The surface this nanobody covered on FliS, a flagellar biosynthesis protein from Rhodobacterales, combined a helical face with the target's N-terminal loop. Leucine, isoleucine and tyrosine side chains on the helices lay alongside acidic and basic ones.

Target: MRDKPMNELSPQMIYKRTQATAVPELNDVHDLIYVTLKELHRSLAVLNEKPTFGSDVHNNHSSRALTALYVLQVSLDFDRGGEIATNLFKLYEYCRSQLVGLSTRDESADISTSLTIITELLDAWKRIK

Starting nanobody: QVQLQESGGGLVQAGGSLRLSCAASGRTISELSVAWFRQTPGKEREFVAAILRVLGLTLYADSVKGRLTISRGNAKNTVSLQMNVLKPDDTAVYYCAASELLLLLDYDYWGQGTQVTVSS

Modelled complex:
């Protein structure tokens, strides 16, 4: 169906080119973002199982998730990506705020919504190629 | 089970305005991501605008940016599409569609459509 807004997205319009490629290569940008989303998804899945606060598992996956979010956010190209890039930034910021809440033992922190957001985004990214 | 009903279509002169509404029954509209599509005879259905379940984020097709505004009215359980500075090219059947997904990647529910006709 060509009635899905996410099917018309281009990684090269949404995310900045890496310094490793002087010429735009769709596969490099797509692969970088895809791997980063997979790492974020993995860490959110682990954190969603509520590992003991302060444990190595909790701390390692919290750090990995925050790092992945940082990479995703700084990689956005707001000039070329426009509204899509702005929306993605807001989604990543929401996820980051929930991770910070988890680290400060905020009972209202919700990792499950963040996991769902990243799962749906990862699925969309697979379809774009 | 969710049912969607569009309203607000009609005949308007170029440069005019219309407000389309998509009413939901069976579910609370804030639990859904909602999009508007339009279709003219002989052409593929075209995305117009969306308001996502997550954070109320909005998206617009390039062809309508600055002229159309999508909003959610939780009290009336509706999503509205305010259409300004209408052009003959905006003539189409407008459909609302909805999804339980946060990001509106697939559309589970569709309305019957409402005709918008813009005369020059």
């Amino acid at each position: 169906m060509r009635d899905k807004p996410m099917n018309e997205l281009s990684p090269q319009m949404i995310y900045k080119r890496t310094q490793a490629t002087a010429v735009p290569e769709l596969n490099d940008v797509h692969d970088l973002i895809y791997v980063t989303l997979k790492e974020l998804h993995r860490s959110l899945a682990v954190l969603n199982e509520k590992p003991t606060f302060g444990s190595d598992v909790h701390n390692n996956h919290s750090s990995r998730a925050l790092t992945a979010l940082y990479v995703l956010q700084v990689s956005l190209d707001f000039d070329r990506g426009g509204e899509i890039a702005t929306n993605l930034f807001k989604l990543y910021e929401y996820c980051r705020s929930q991770l910070v809440g988890l680290s400060t033992r905020d009972e209202s922190a919700d990792i499950s919504t963040s996991l769902t957001i990243i799962t749906e985004l990862l699925d969309a990214w697979k379809r774009i190629k | 089970q969710v049912q969607l009903q569009e309203s607000g279509g009609g005949l308007v002169q170029a440069g005019g305005s219309l407000r389309l509404s998509c009413a939901a029954s069976g579910r609370t509209i804030s639990e859904l991501s909602v999009a508007w599509f339009r279709q003219t005879p002989g052409k593929e259905r075209e995305f117009v605008a969306a308001i996502l379940r997550v954070l109320g984020l909005t998206l617009y097709a390039d062809s309508v940016k600055g002229r159309l505004t999508i909003s959610r009215g939780n009290a009336k359980n509706t999503v509205s599409l305010q259409m300004n500075v209408l052009k003959p090219d905006d003539t189409a059947v407008y459909y609302c569609a909805a999804s339980e997904l946060l990001l509106l990647l697939d559309y589970d529910y569709w309305g019957q459509g409402t005709q918008v006709t813009v005369s020059s």

All structures were computed, and the effect of each substitution was inferred from predictions rather than measured. Numbering is sequential along each chain and follows no antibody scheme. Every substitution was in the binder, and each mutant was built on the best design so far.

### Mutant 1: L101R/D108Y

In CDR3, Leu101 rested against target Glu120, while Asp108 had no steady contact. Relative to the start, L101R/D108Y raised predicted affinity and was kept. Arg101 stayed against Glu120 and added a salt bridge to target Asp123, despite nearby target Arg127, while Tyr108 grazed target Asp3. The bridge plausibly helped, though neither substitution was tested alone.

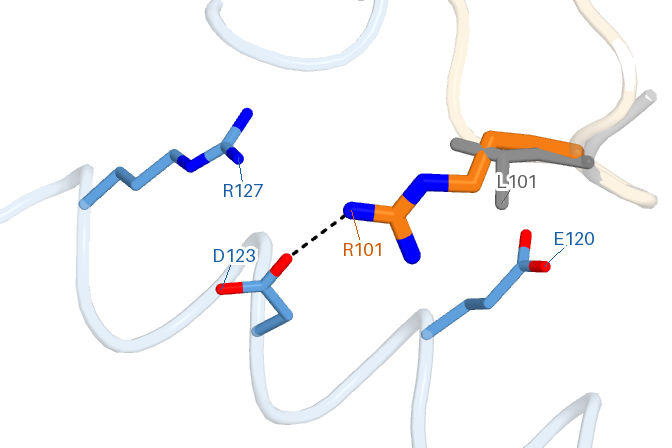
L101R with target Glu120, Asp123 and Arg127, showing the old side chain in gray, the new in orange and target residues in blue. Dashes in these pictures mark polar contacts in a single prediction; a bond that most other predictions lack is treated as absent in the text.

### Mutant 2: R101L/D106N

In CDR3, Arg101 paired with target Asp123, and Asp106 with target Arg127. Carrying R101L/D106N, the binder formed a weaker modelled interaction than the best design so far. Both salt bridges vanished, and a hydrogen bond from Asn106 to target Lys4 apparently did not compensate.

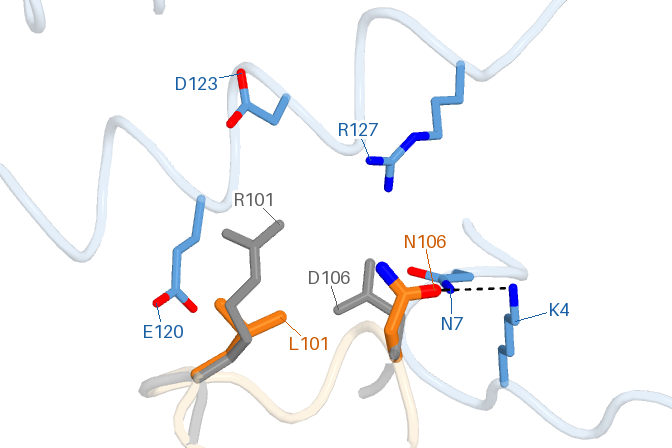
R101L/D106N with target Lys4, Glu120, Asp123 and Arg127.

### Mutant 3: L104R

Leu104 in CDR3 lay against target Glu120, Asp123 and Ala124. With L104R, binding was expected to decrease. Arg104 retained a backbone hydrogen bond to Glu120 but sat near target Arg127, and the salt bridges of binder Arg101 and Asp106 were lost. Repulsion between like charges probably unsettled this region.

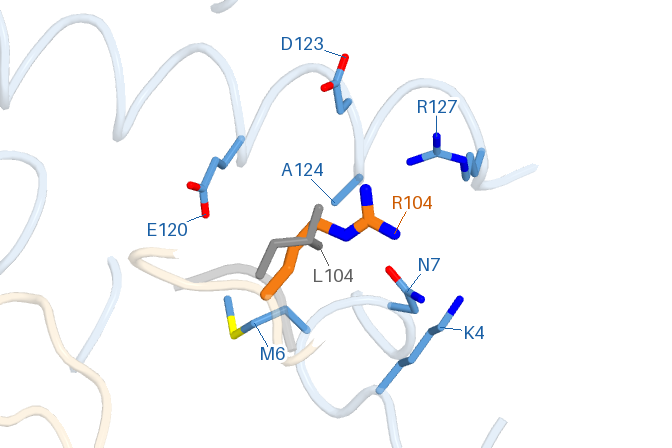
L104R with target Glu120, Asp123, Ala124 and Arg127.

### Mutant 4: L52F

Leu52 in CDR2 made no consistent contact with the target. Against the best design so far, L52F raised predicted affinity and was carried forward. The larger ring only brushed target Asn87, which hardly explains the gain.

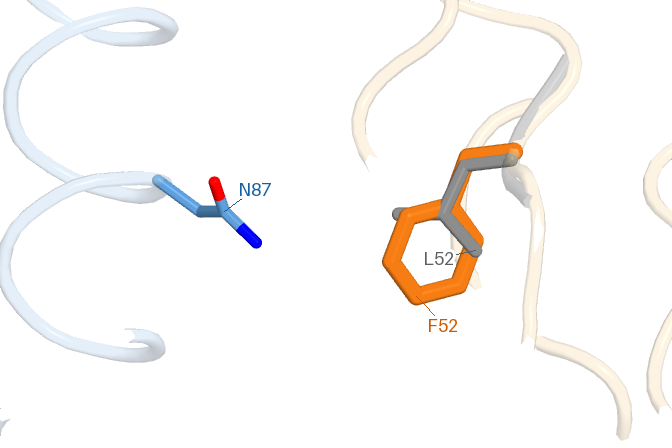
L52F with target Asn87.

### Mutant 5: L102R/L104Y

Leu102 in CDR3 touched target Thr116 and Ile117 and made a backbone hydrogen bond to target Glu120; Leu104 by now had no steady contact. With L102R/L104Y, the modelled interaction was far weaker, and no reliable binding position emerged. Arginine may have suited Leu102's largely nonpolar contact poorly, but the tyrosine could also have contributed.

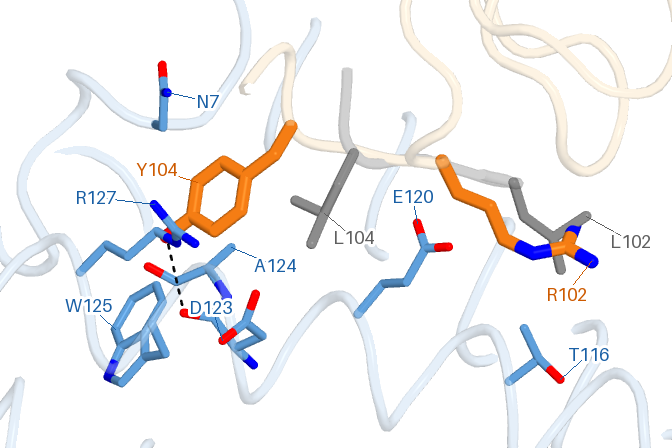
L102R/L104Y with target Thr116, Glu120, Asp123 and Arg127.

### Mutant 6: L57Y

Leu57 in CDR2 nestled against target Asn87, Lys90 and Leu91. Once L57Y was introduced, binding was expected to fall sharply. The binder could not be placed with confidence. Tyrosine's bulky, rigid ring likely did not fit where leucine had.

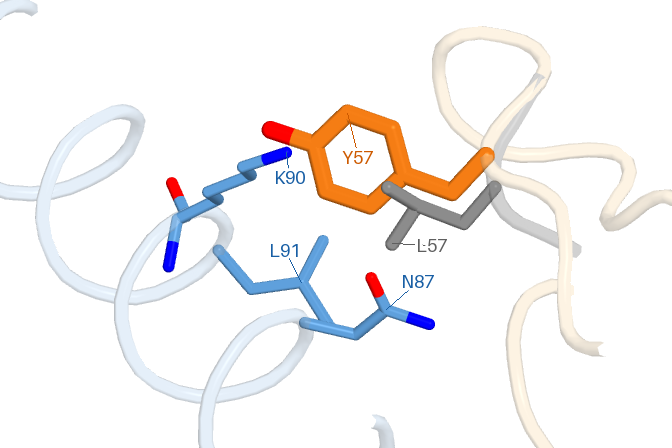
L57Y with target Asn87, Lys90 and Leu91.

### Mutant 7: F52N/D106Y

Phe52 skimmed target Asn87, and Asp106 formed a salt bridge with target Arg127. F52N/D106Y greatly lowered predicted affinity. Asn52 found no steady partner, while Tyr106 leaned on Arg127 and hydrogen-bonded to it. The binder shifted, and its Val54 left target Leu91 and Ile117. Both the lost charge pair and the lost hydrophobic packing may have mattered.

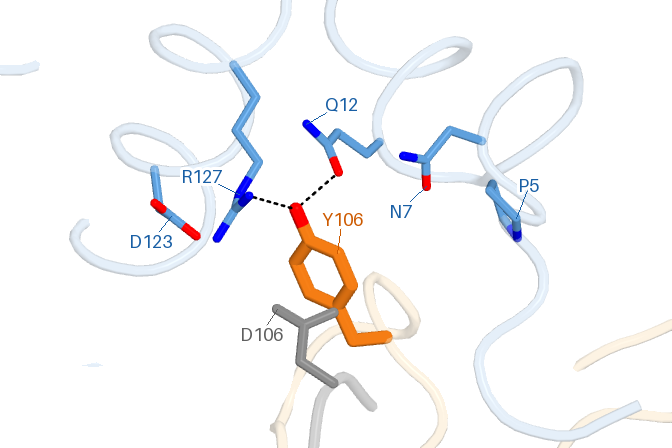
D106Y with target Pro5, Asn7, Asp123 and Arg127.

### Mutant 8: L59E/L103R

Leu59 in CDR2 contacted target Glu83 and Ile84, and Leu103 in CDR3 sat against target Leu91, Glu120 and Leu121. Carrying L59E/L103R, the binder had a much weaker computed interaction, with no dependable arrangement. Both substitutions put charge beside hydrophobic side chains, and Glu59 might also have repelled target Glu83.

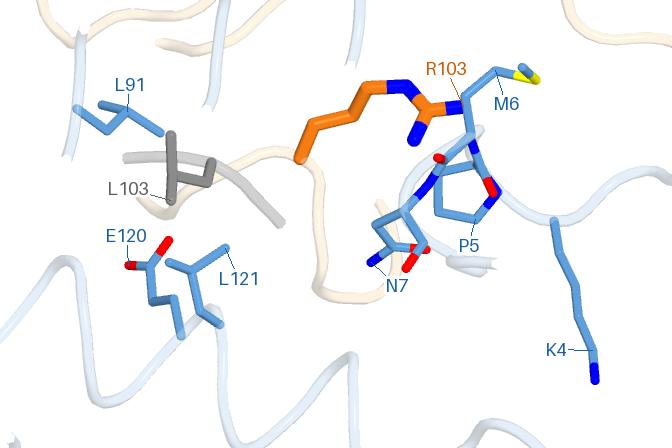
L103R, laid onto the earlier design's pose, with target Leu91, Glu120 and Leu121.

### Mutant 9: L55F/D106T

Leu55 in CDR2 rested on target Tyr94, while Asp106 paired with target Arg127. With L55F/D106T, binding was expected to drop steeply, and the binder's placement became uncertain. Threonine cannot form a salt bridge and phenylalanine may have crowded Tyr94, so either could have been responsible.

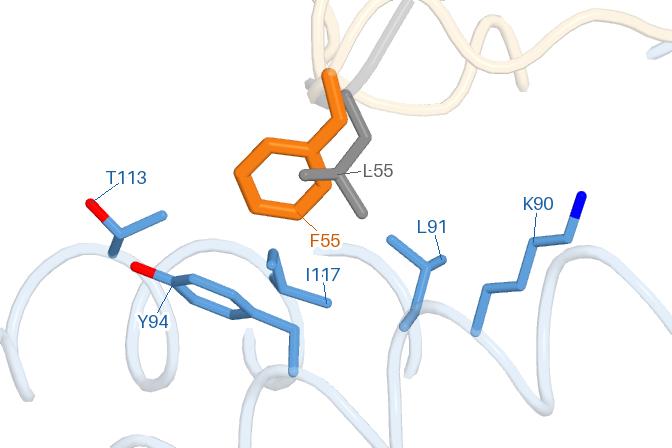
L55F with target Leu91, Tyr94 and Ile117.

### Mutant 10: L102R/L105I

In CDR3, Leu102 lay on target Thr116 and Ile117, and Leu105 just reached target Asn7. L102R/L105I lowered predicted affinity by a wide margin, leaving no trustworthy complex. This repeat strengthened the suspicion against Arg102, again without isolating it.

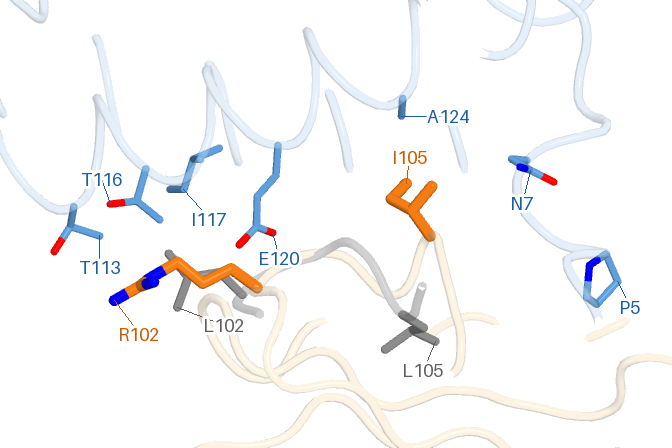
L102R/L105I with target Asn7, Thr116, Ile117 and Glu120.

### Mutant 11: R53Q

Arg53 in CDR2 had no steady target contact. Carrying R53Q, the binder formed a stronger modelled interaction and became the best design so far. Gln53 had no steady partner either, so the contacts did not explain the improvement.

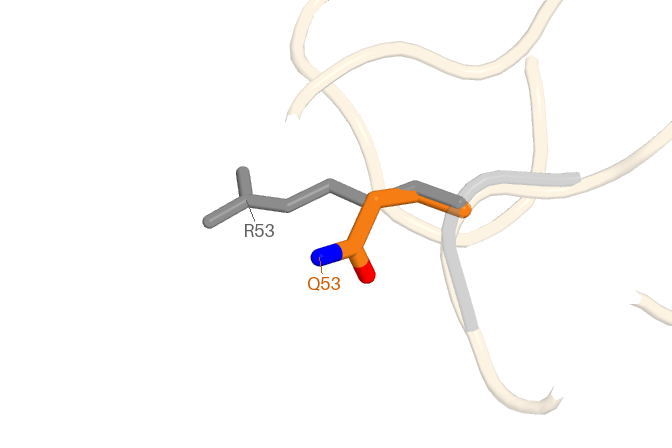
R53Q, with no target residue close enough to be drawn.

### Mutant 12: F52M/L104G

At this stage Phe52 lightly touched target Met6 and Asn87, and Leu104 grazed target Pro5. With F52M/L104G, binding was expected to increase, and both substitutions were kept. Met52 only brushed target Asn87, as Gly104 did target Glu120. The binder shifted, its Asp106 gaining a salt bridge to target Arg2 while its Leu105 left Glu120. Added flexibility at either position may have allowed this reseating.

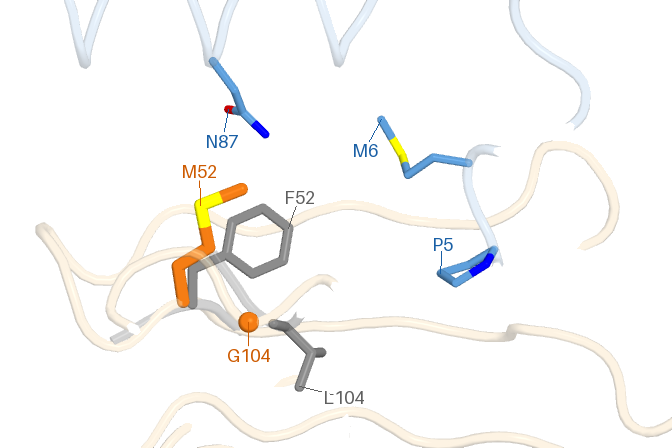
F52M/L104G with target Pro5, Met6 and Asn87.

### Mutant 13: L57Q/L102N

Leu57 still met target Asn87, Lys90 and Leu91, and Leu102 contacted target Thr116 and Glu120. Compared with the best design so far, L57Q/L102N sharply lowered predicted affinity. No convincing binding position remained, suggesting that a polar amide was a poor replacement at one or both sites.

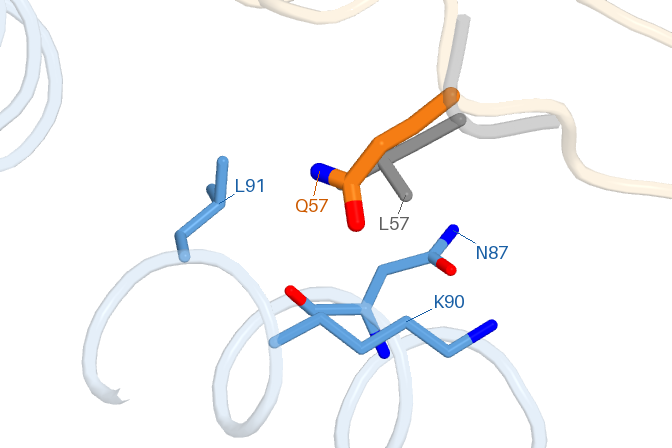
L57Q with target Asn87, Lys90 and Leu91.

### Mutant 14: L55Y/Y108W

Leu55 sat against target Tyr94, while Tyr108 had no consistent contact. With L55Y/Y108W, the computed interaction was far weaker. Tyr55 still touched Tyr94, and Trp108 found no steady partner. Binder Arg101 gained a salt bridge to target Glu120, but binder Val54, Leu57 and Asp106 lost target Ile117, Lys90 and Arg2, respectively. The larger ring at position 55 may have displaced its neighbours.

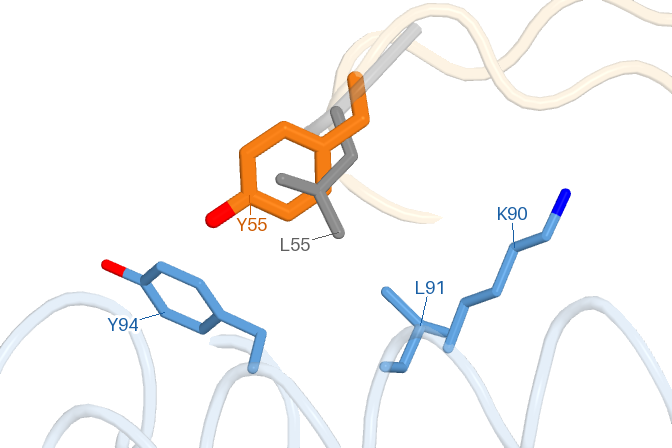
L55Y with target Lys90, Leu91 and Tyr94.

### Mutant 15: I29V/L55G

Ile29 in CDR1 had no steady target contact, whereas Leu55 leaned on target Tyr94. Once I29V/L55G was introduced, binding was expected to decrease greatly, and the complex could not be modelled reliably. Losing the side chain against Tyr94 seemed the likelier cause, though Val29 could have acted indirectly.

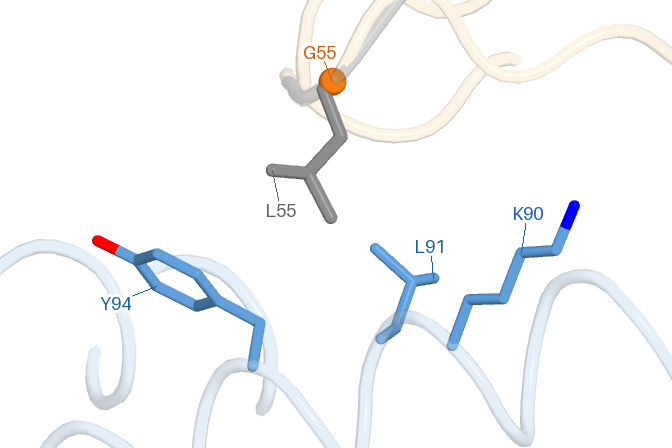
L55G with target Lys90, Leu91 and Tyr94.

### Mutant 16: L55Y/R101E

Leu55 contacted target Tyr94, and Arg101 lay along target Glu120 while pairing with target Asp123. L55Y/R101E greatly lowered predicted affinity and left the binding position unresolved. Glu101 would probably have repelled those acidic residues, and Tyr55 may again have been too bulky.

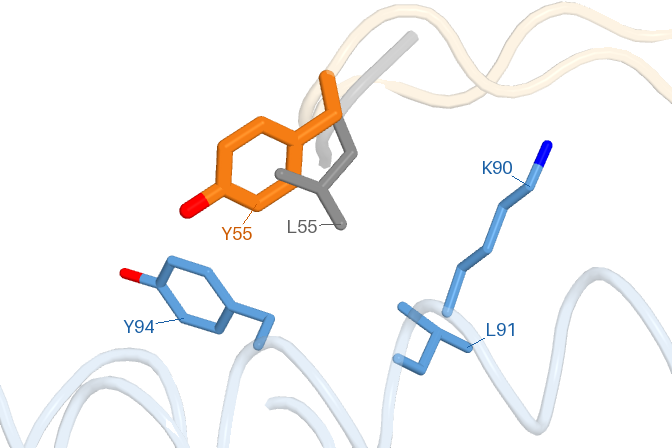
L55Y, laid onto the earlier design's pose, with target Lys90, Leu91 and Tyr94.

### The resulting design

Mutant 12 was the best overall, carrying L52M/R53Q/L101R/L104G/D108Y. Its interface was modelled with confidence, and its predicted binding was far better than that of the starting nanobody.

Final sequence: QVQLQESGGGLVQAGGSLRLSCAASGRTISELSVAWFRQTPGKEREFVAAIMQVLGLTLYADSVKGRLTISRGNAKNTVSLQMNVLKPDDTAVYYCAASERLLGLDYYYWGQGTQVTVSS

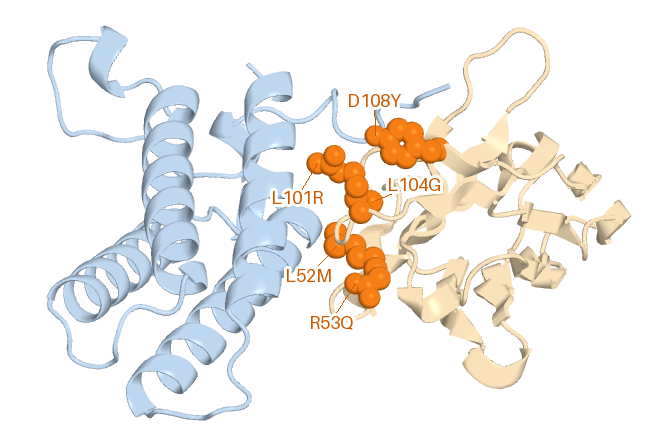
The whole final complex, with the target in pale blue, the binder in pale orange and side chains that differ from the start as orange spheres.

The predictions favored aliphatic side chains against the target's helices. In CDR2, Val54 met target Leu91 and Ile117, Leu55 met target Tyr94, Leu57 met target Asn87, Lys90 and Leu91, and Leu59 met target Ile84. In CDR3, Leu102 covered target Thr116, and Leu103 covered target Leu91 and Leu121. Backbone hydrogen bonds to target Glu83, Asn87 and Glu120 accompanied this packing, while framework Phe37 and Phe47 held the target's N-terminal loop.

They also favored complementary charges, with binder Arg101 facing target Asp123 and binder Asp106 facing target Arg2 and Arg127. Binder positions 52, 53, 104 and 108, which ended with little direct contact, offered room for change.

The predictions argued against a positive charge at position 104 and against giving up the salt bridges. Above all, they disfavored aromatic, polar, charged or glycine replacements for the packing leucines: every mutant that altered binder position 55, 57, 59, 102 or 103 fared far worse, although only L57Y was tested alone.